# Questions and answers on a minibinder for PqqD

The target is the coenzyme PQQ synthesis protein D (PqqD) from Micromonosporaceae.

Target sequence: MSEQQTTHRVDRARVVWRQTGQEIVVLDTVGAVYYGLDRSGALLWELLVTGTPESELVARLVRDAPVDPAQARKDVHTFLTELRRHGLLEPV

Starting binder, the first template: MIDRDELLRYIVRAEILMPLLRDARRSNDPEYVRYVIDELLEVAVELYHILRRNRGDEPPAVSEEEVPVPGGDRRVEYFILHPRYPLPQ

Predicted structure:
């Protein structure tokens, strides 16, 4: 039996961003805070722009950094937690 | 090494532009909003390159790090967010 996953999506009403090379800079237009995303963060961000379940973020990270999938799940979870703490994602 | 004068100029520019974004959004003038956003994003890019240039090759130790901004003004904050493992450049 498959489980439903939450779709995580960038809060486009709050943030704007720009790609620079393989990296991304983000501006929280409400909080007046800037964020830089390195190549790995930028890859995940692109999926988050359209909306994505956490498992797809994990798959993307494992593909580009072929390390332990269990560690990748932890790293993606931490990354999503930080994005939500900063208010950069749509509320679930 | 961080060029403090260059960094401060972009911080001051951001402080001037951010209230204009709020005004532009209230004016319902989409070209003005886009102009202000583009200027703010240019600042974000320049600040990012200054901060990245001065970090060297140190690996990230955490999934988030706050980068100190000279001058102590807390109205402009900059964070670098990434998964724990660095990817090849």
């Amino acid at each position: 039996m498959s489980e439903q996953q939450t779709t995580h999506r960038v809060d486009r009403a709050r943030v704007v961003w720009r790609q620079t090379g393989q990296e991304i800079v983000v501006l929280d237009t409400v909080g007046a805070v800037y964020y830089g995303l390195d190549r790995s963060g930028a890859l995940l961000w692109e999926l988050l722009v359209t909306g994505t379940p956490e498992s797809e973020l994990v798959a993307r990270l494992v593909r580009d950094a072929p390390v332990d999938p269990a560690q990748a799940r932890k790293d993606v979870h931490t990354f999503l937690t930080e994005l939500r703490r900063h208010g950069l994602l749509e509320p679930v | 090494m961080i060029d403090r004068d260059e960094l401060l100029r972009y911080i001051v520019r951001a402080e001037i532009l951010m209230p204009l974004l709020r005004d532009a959004r209230r004016s319902n003038d989409p070209e003005y909003v886009r102009y202000v956003i583009d200027e703010l994003l240019e600042v974000a890019v320049e600040l990012y390159h200054i901060l990245r240039r001065n970090r060297g090759d140190e690996p990230p130790a955490v999934s988030e790090e706050e980068v100190p901004v000279p001058g102590g003004d807390r109205r402009v904050e900059y964070f670098i967010l990434h998964p724990r493992y660095p990817l090849p450049q």

Structures and outcomes here are both computed: each answer gives a predicted change in binding, and none has been measured.

1. Do L21E and L41M on the binder's helices, with S63P and E64L on its first strand, compromise recognition of the target? Yes, recognition is predicted to be severely compromised, and the template stays. L21 rests on the target's T29, and E21 hardly reaches it. M41 keeps L41's contacts with V16, W17 and R18 and adds V25 and L27. S63 has only a marginal contact with E82, which P63 loses. E64 pairs with the target's R85 and hydrogen-bonds to H86, while L64 does neither. Losing that charge is a likely cost, though four edits share the result.

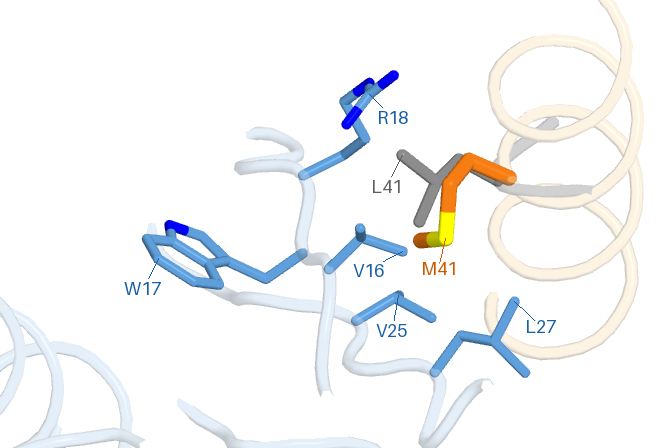
Close-up of L41M, with the old side chain gray, the new one orange, and the target's V16, W17, R18, V25 and L27 blue. Dashes in these pictures mark polar contacts in a single prediction; the description keeps to bonds found in a majority of the models.

2. In what direction, if any, would P19G, L41I, H49N and E77D move binding to the target? No clear direction; it is predicted to stay about where it was, so the template is kept. Position 19, on helix 1, has no steady target contact either way. On helix 2, I41 keeps L41's contacts and adds the target's L27, while N49 keeps the hydrogen bond to T20 but not the packing. On strand 2, D77 loses E77's contacts with V33 and Y34. The pose shifts, and the binder's R25 and I37 gain contact with T29, which may offset the losses.

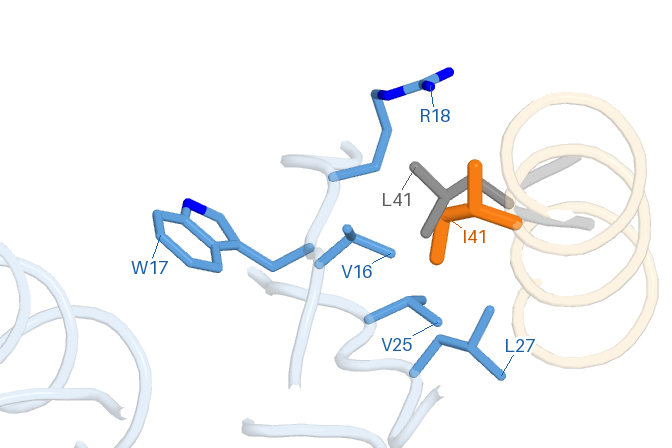
Close-up of L41I beside the target's V16, W17, R18, V25 and L27.

3. Do R25G, L41V, L47M and L81I sacrifice binding strength? Yes, a large loss of strength is predicted, and the template stands. In the template, R25 on helix 1 hydrogen-bonds to the target's T29. On helix 2, L41 covers V16, W17 and R18, and L47 touches Y34. L81, on strand 2, sits against Y35 and shares a backbone hydrogen bond with G36. The new model settles on no reliable arrangement, so contacts cannot say which edit matters.

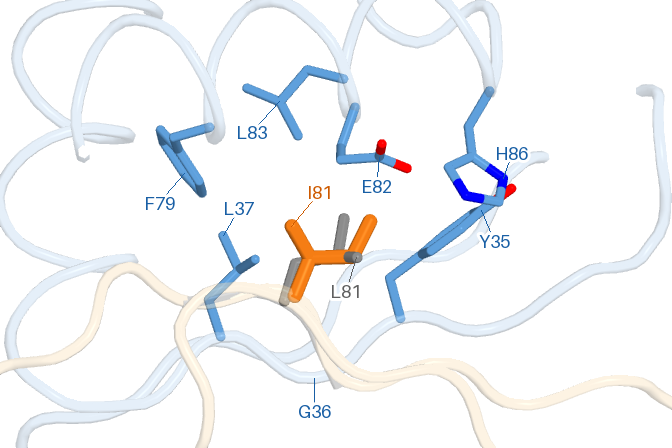
Close-up of L81I, with the target's Y35, G36, L37, F79, E82, L83 and H86.

4. Do F79R and P83L, both on strand 2, compromise recognition of the target? No, recognition is predicted to be about the same, and the template does not change. R79 retains F79's contacts with the target's V33, Y35 and H86, and its backbone hydrogen bonds with Y34 and G36. L83 keeps P83's neighbors S40, G41 and F79, then adds L44 and a backbone hydrogen bond to D38. Meanwhile the binder's H82 loses its contact with D38. That gain and loss may roughly cancel.

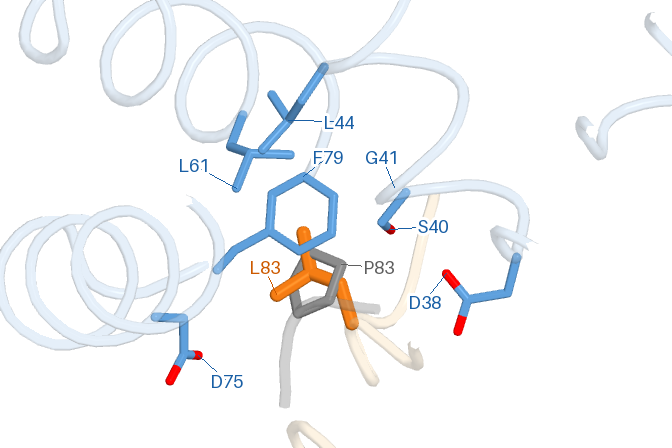
Close-up of P83L, with the target's D38, S40, G41, L44, L61, D75 and F79.

5. In what direction, if any, would E77P and P83A move binding to the target? Neither up nor down to any clear extent, by prediction; the template remains. P77 keeps E77's contact with the target's V33 and the backbone hydrogen bond with Y34. A83 touches S40 and gains a backbone hydrogen bond to it, but gives up G41 and F79, as might be expected of a smaller side chain. Elsewhere, the binder's V62 reaches E82, L81 reaches L37, and L87 gains a backbone hydrogen bond to R39, while M18 leaves L27.

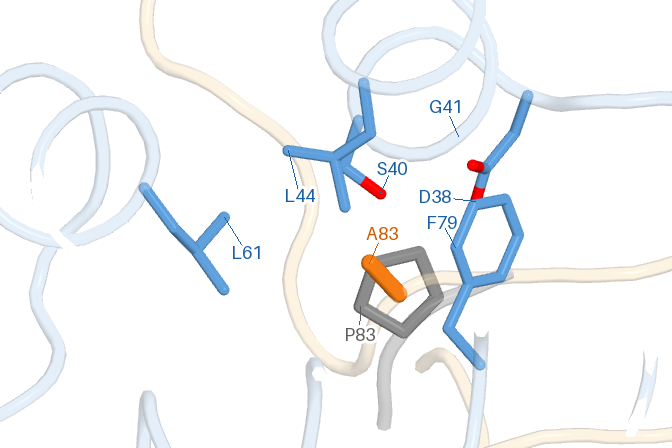
Close-up of P83A, with the target's D38, S40, G41, L44, L61 and F79.

6. Do L41F on helix 2 and L87I in the C-terminal loop sacrifice binding strength? Yes, some strength is predicted to be lost, and the template holds. F41 keeps the target's V16, W17 and R18 and adds V25 and L27. Nearby, however, the binder's A44 loses V25 and V45 loses R18, perhaps because the bulkier ring crowds them. I87 still touches R39 and S40 but no longer D64 or A65. The two edits cannot be separated.

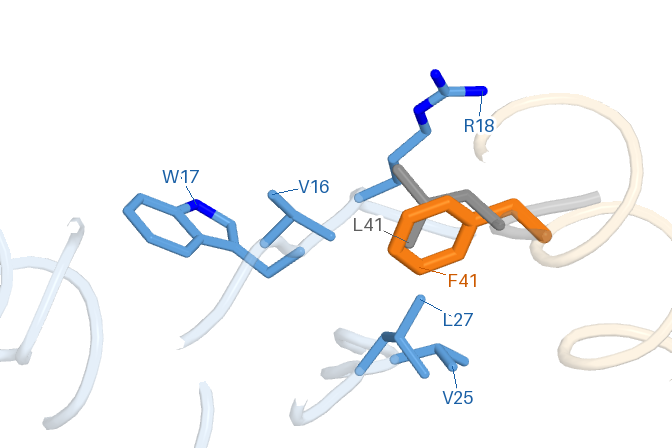
Close-up of L41F beside the target's V16, W17, R18, V25 and L27.

7. Do Y48H and H49D, neighbors on helix 2, compromise recognition of the target? No, recognition is predicted to be essentially unaffected, and the template carries on as before. H48 keeps every contact of Y48: the hydrogen bond to the target's E23 and the packing against E23, V25 and G36. Histidine is also aromatic and polar, which may be why it substitutes well. D49 holds the hydrogen bond to T20 but loses the packing there.

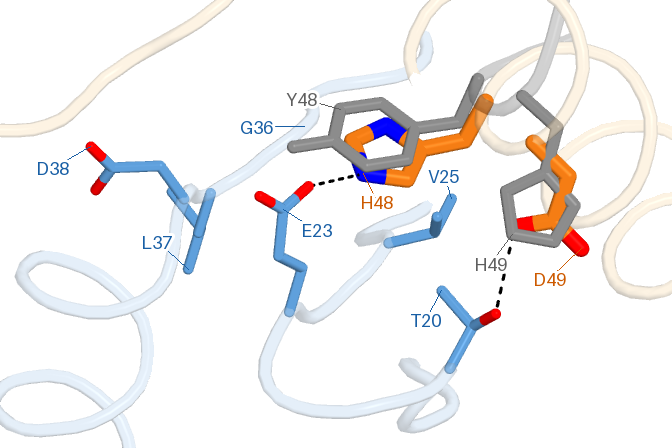
Close-up of Y48H and H49D, with the target's T20, E23, V25, G36, L37 and D38.

8. In what direction, if any, would R25E on helix 1 and H49Y on helix 2 move binding to the target? Upward, by prediction, so this design becomes the template. E25 makes no steady contact, giving up R25's hydrogen bond to the target's T29, but the binder's R22 now hydrogen-bonds to T29's backbone and may compensate. Y49 keeps H49's hydrogen bond to T20 and its packing there. V62 gains contact with E82, and V45 loses R18. These modest changes do not fully explain the improvement.

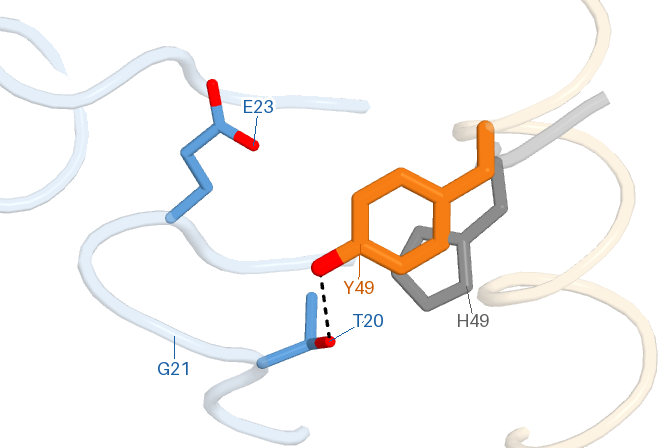
Close-up of H49Y, with the target's T20, G21 and E23.

9. Do Y48Q and Y49D sacrifice binding strength? Yes, heavily, according to the prediction, and the template from design 8 stays. Q48 keeps Y48's hydrogen bond to the target's E23 and its contact with V25, but loses the packing against E23 and G36. D49 has no steady contact, where Y49 both packed against T20 and hydrogen-bonded to it. The pose shifts too. Losing two aromatic side chains at once may be the main cost.

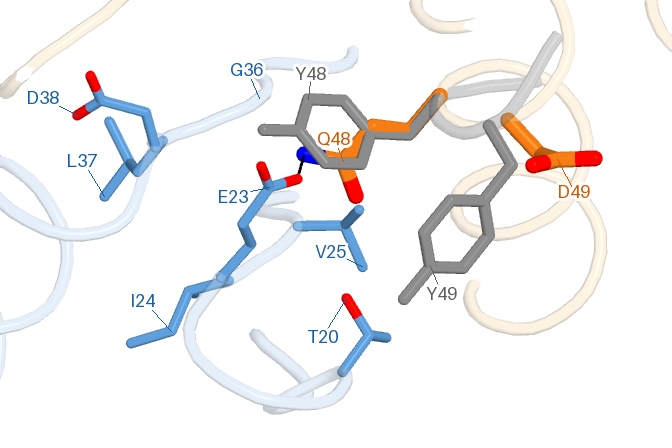
Close-up of Y48Q and Y49D, with the target's T20, E23, I24, V25, G36, L37 and D38.

10. Do L41G, E42Q and Y48E on helix 2, with Y85M in the C-terminal loop, compromise recognition of the target? Yes, recognition is predicted to be severely compromised; the template is unchanged. In it, L41 covers the target's V16, W17 and R18, E42 only grazes R18, and Y48 engages E23, V25 and G36. Y85 lies against V67, Q71 and D75, with a backbone hydrogen bond to S40. No dependable pose emerges for the new design. A negative E48 near the target's negative E23 looks unfavorable, but nothing isolates that edit.

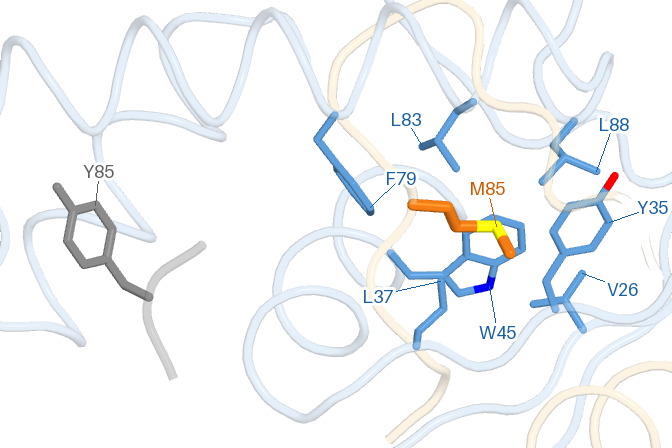
Close-up of Y85M, laid onto the earlier design's pose, with the target's V26, Y35, L37, W45, F79, L83 and L88.

11. In what direction, if any, would A44G on helix 2, with F79I, H82R and P83L on strand 2, move binding to the target? Upward again, by prediction, and this design is the new template. G44 barely meets the target's V25 and Y34, where A44 packed against both. I79 keeps V33, Y35 and the backbone hydrogen bonds but loses H86. R82 still lies against D38. L83 trades G41 for L61 and D75, keeps S40, L44 and F79, and adds a backbone hydrogen bond to D38. Leucine's larger nonpolar side chain probably suits L44 and L61, though credit is shared among four edits.

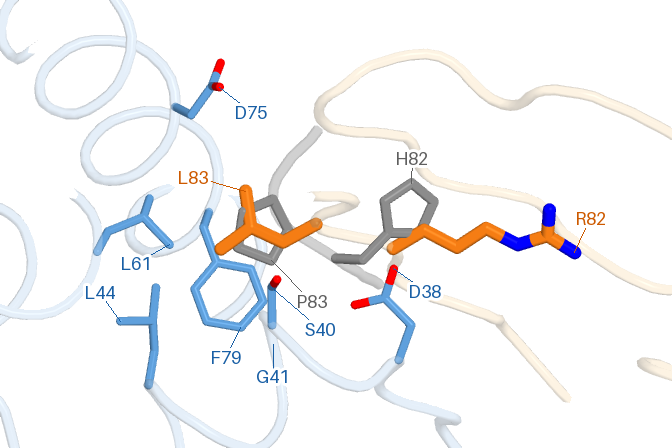
Close-up of P83L and H82R, with the target's D38, S40, G41, L44, L61, D75 and F79.

12. Do G44R and Y48W on helix 2 sacrifice binding strength? Yes, the predicted loss is large, and the template from design 11 stays. There, G44 only grazes the target's V25 and Y34, while Y48 hydrogen-bonds to E23 and rests against E23, V25 and G36. The new pose is too uncertain to read contacts from. A long, charged arginine may simply be too big where glycine sat, but tryptophan arrives with it.

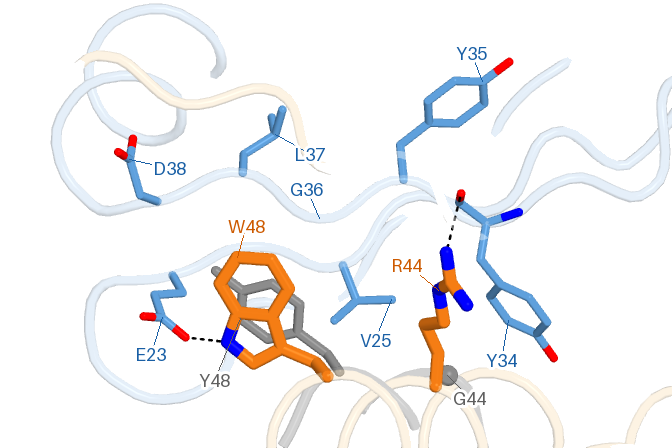
Close-up of Y48W and G44R, with the target's E23, V25, Y34, Y35, G36, L37 and D38.

13. Do I37Y, L40F and L41I on helix 2, with E64M on strand 1, compromise recognition of the target? Yes, severely, by prediction, and the template is retained. Yet most contacts persist or grow. Y37 keeps the target's V16 and adds T29; F40 keeps L27 and adds A32 and packing against Y34; I41 adds V25 and L27. M64 touches E82 and H86 but lacks E64's hydrogen bond to H86. That lost polar contact may contribute, but the contacts do not explain so large a drop.

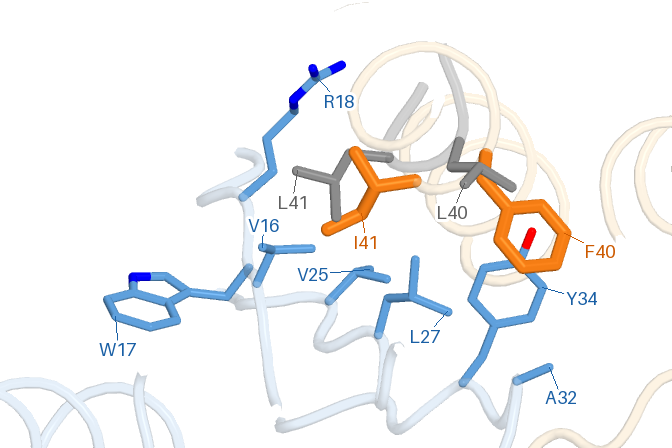
Close-up of L41I and L40F, with the target's V16, W17, R18, V25, L27, A32 and Y34.

14. In what direction, if any, would L41I and Y48W on helix 2, with I79R and L83P on strand 2, move binding to the target? Downward, by prediction, so the template stays. I41 preserves L41's contacts, W48 preserves Y48's and adds the target's L37, and R79 preserves I79's and adds H86. P83 regains G41 but loses L44, L61, D75 and the backbone hydrogen bond to D38. Proline's smaller nonpolar surface may account for part of the decline, though the edits came together.

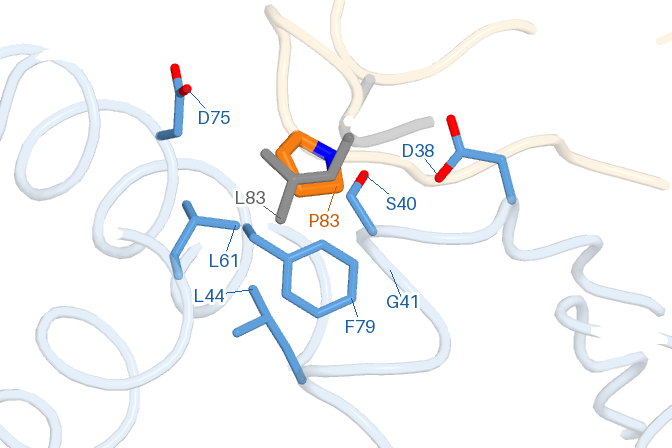
Close-up of L83P, with the target's D38, S40, G41, L44, L61, D75 and F79.

15. Do G44F on helix 2 and Y85L in the C-terminal loop sacrifice binding strength? Yes, a large loss is predicted, and the template survives. In it, G44 makes only marginal contact with the target's V25 and Y34, while Y85 packs against L61, A65, V67 and D75 and hydrogen-bonds to D75. The new design has no trustworthy pose. Leucine has no polar group to replace that hydrogen bond, a plausible cost, but the bulky F44 could matter as much.

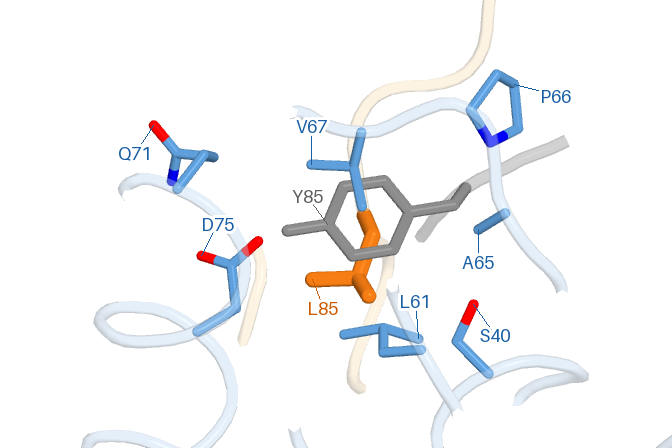
Close-up of Y85L, with the target's S40, L61, A65, P66, V67, Q71 and D75.

16. Do M18R on helix 1 and L41I on helix 2 compromise recognition of the target? Yes, recognition is predicted to be compromised, and the template stays. The binder's new R18 still touches the target's A32, as M18 did, but a charged side chain probably suits that nonpolar neighbor less well. I41 drops V16 while adding V25 and L27. Elsewhere, the binder's R22 loses its hydrogen bond to T29's backbone, V45 leaves T20, and L47 leaves Y34.

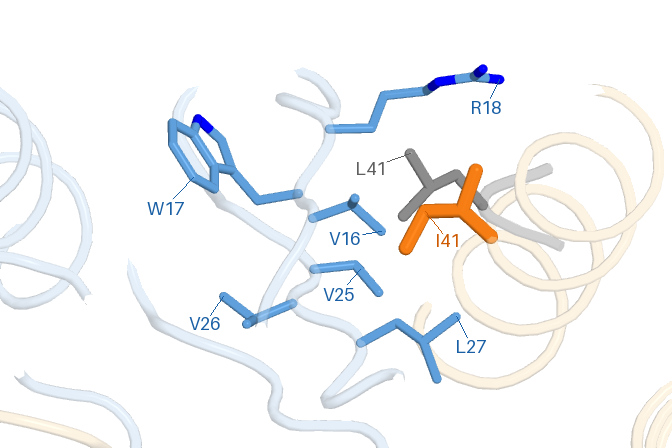
Close-up of L41I, with the target's V16, W17, R18, V25, V26 and L27.

Which design is best overall? Design 11, which carries R25E, A44G, H49Y, F79I, H82R and P83L and is predicted to bind far better than the start.

Final binder sequence: MIDRDELLRYIVRAEILMPLLRDAERSNDPEYVRYVIDELLEVGVELYYILRRNRGDEPPAVSEEEVPVPGGDRRVEYIILRLRYPLPQ

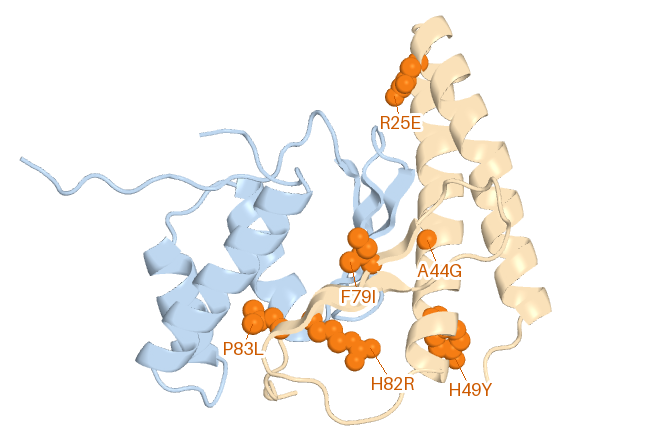
The whole final complex, with the target pale blue, the binder pale orange, and the side chains that differ from the start shown as orange spheres.

What, then, does this target want from a binder? The predictions favor a helix 2 with leucine at 41, against the target's V16, W17 and R18. Isoleucine there ranges from neutral to harmful in mixed designs, and no replacement tried improves on leucine. Tyrosine at 48 serves E23, V25 and G36; histidine seems tolerated, while glutamine, glutamate and tryptophan appear only in losing designs. Tyrosine at 49 suits T20. Position 44 favors alanine or glycine, since both designs with a bulky residue there fail. D38 and R52, never edited, form charge pairs with the target's R18 and E23.

On strand 2, backbone hydrogen bonds with Y34 and G36 run alongside a nonpolar residue at 79, where isoleucine does well and arginine can be tolerated. Leucine at 83 suits the pocket near L44, L61 and F79, and arginine at 82 sits well by D38. Glutamate at 64 and tyrosine at 85 look worth keeping, for their polar contacts with H86 and D75. On helix 1, nonpolar residues at 18 and 21 are favored, while 25 needs no target contact. The things to avoid are bulk at 44, loss of the aromatic ring at 48, and charge at 18 or 21. Because nearly every lesson comes from edits made together, each remains a predicted preference rather than a rule.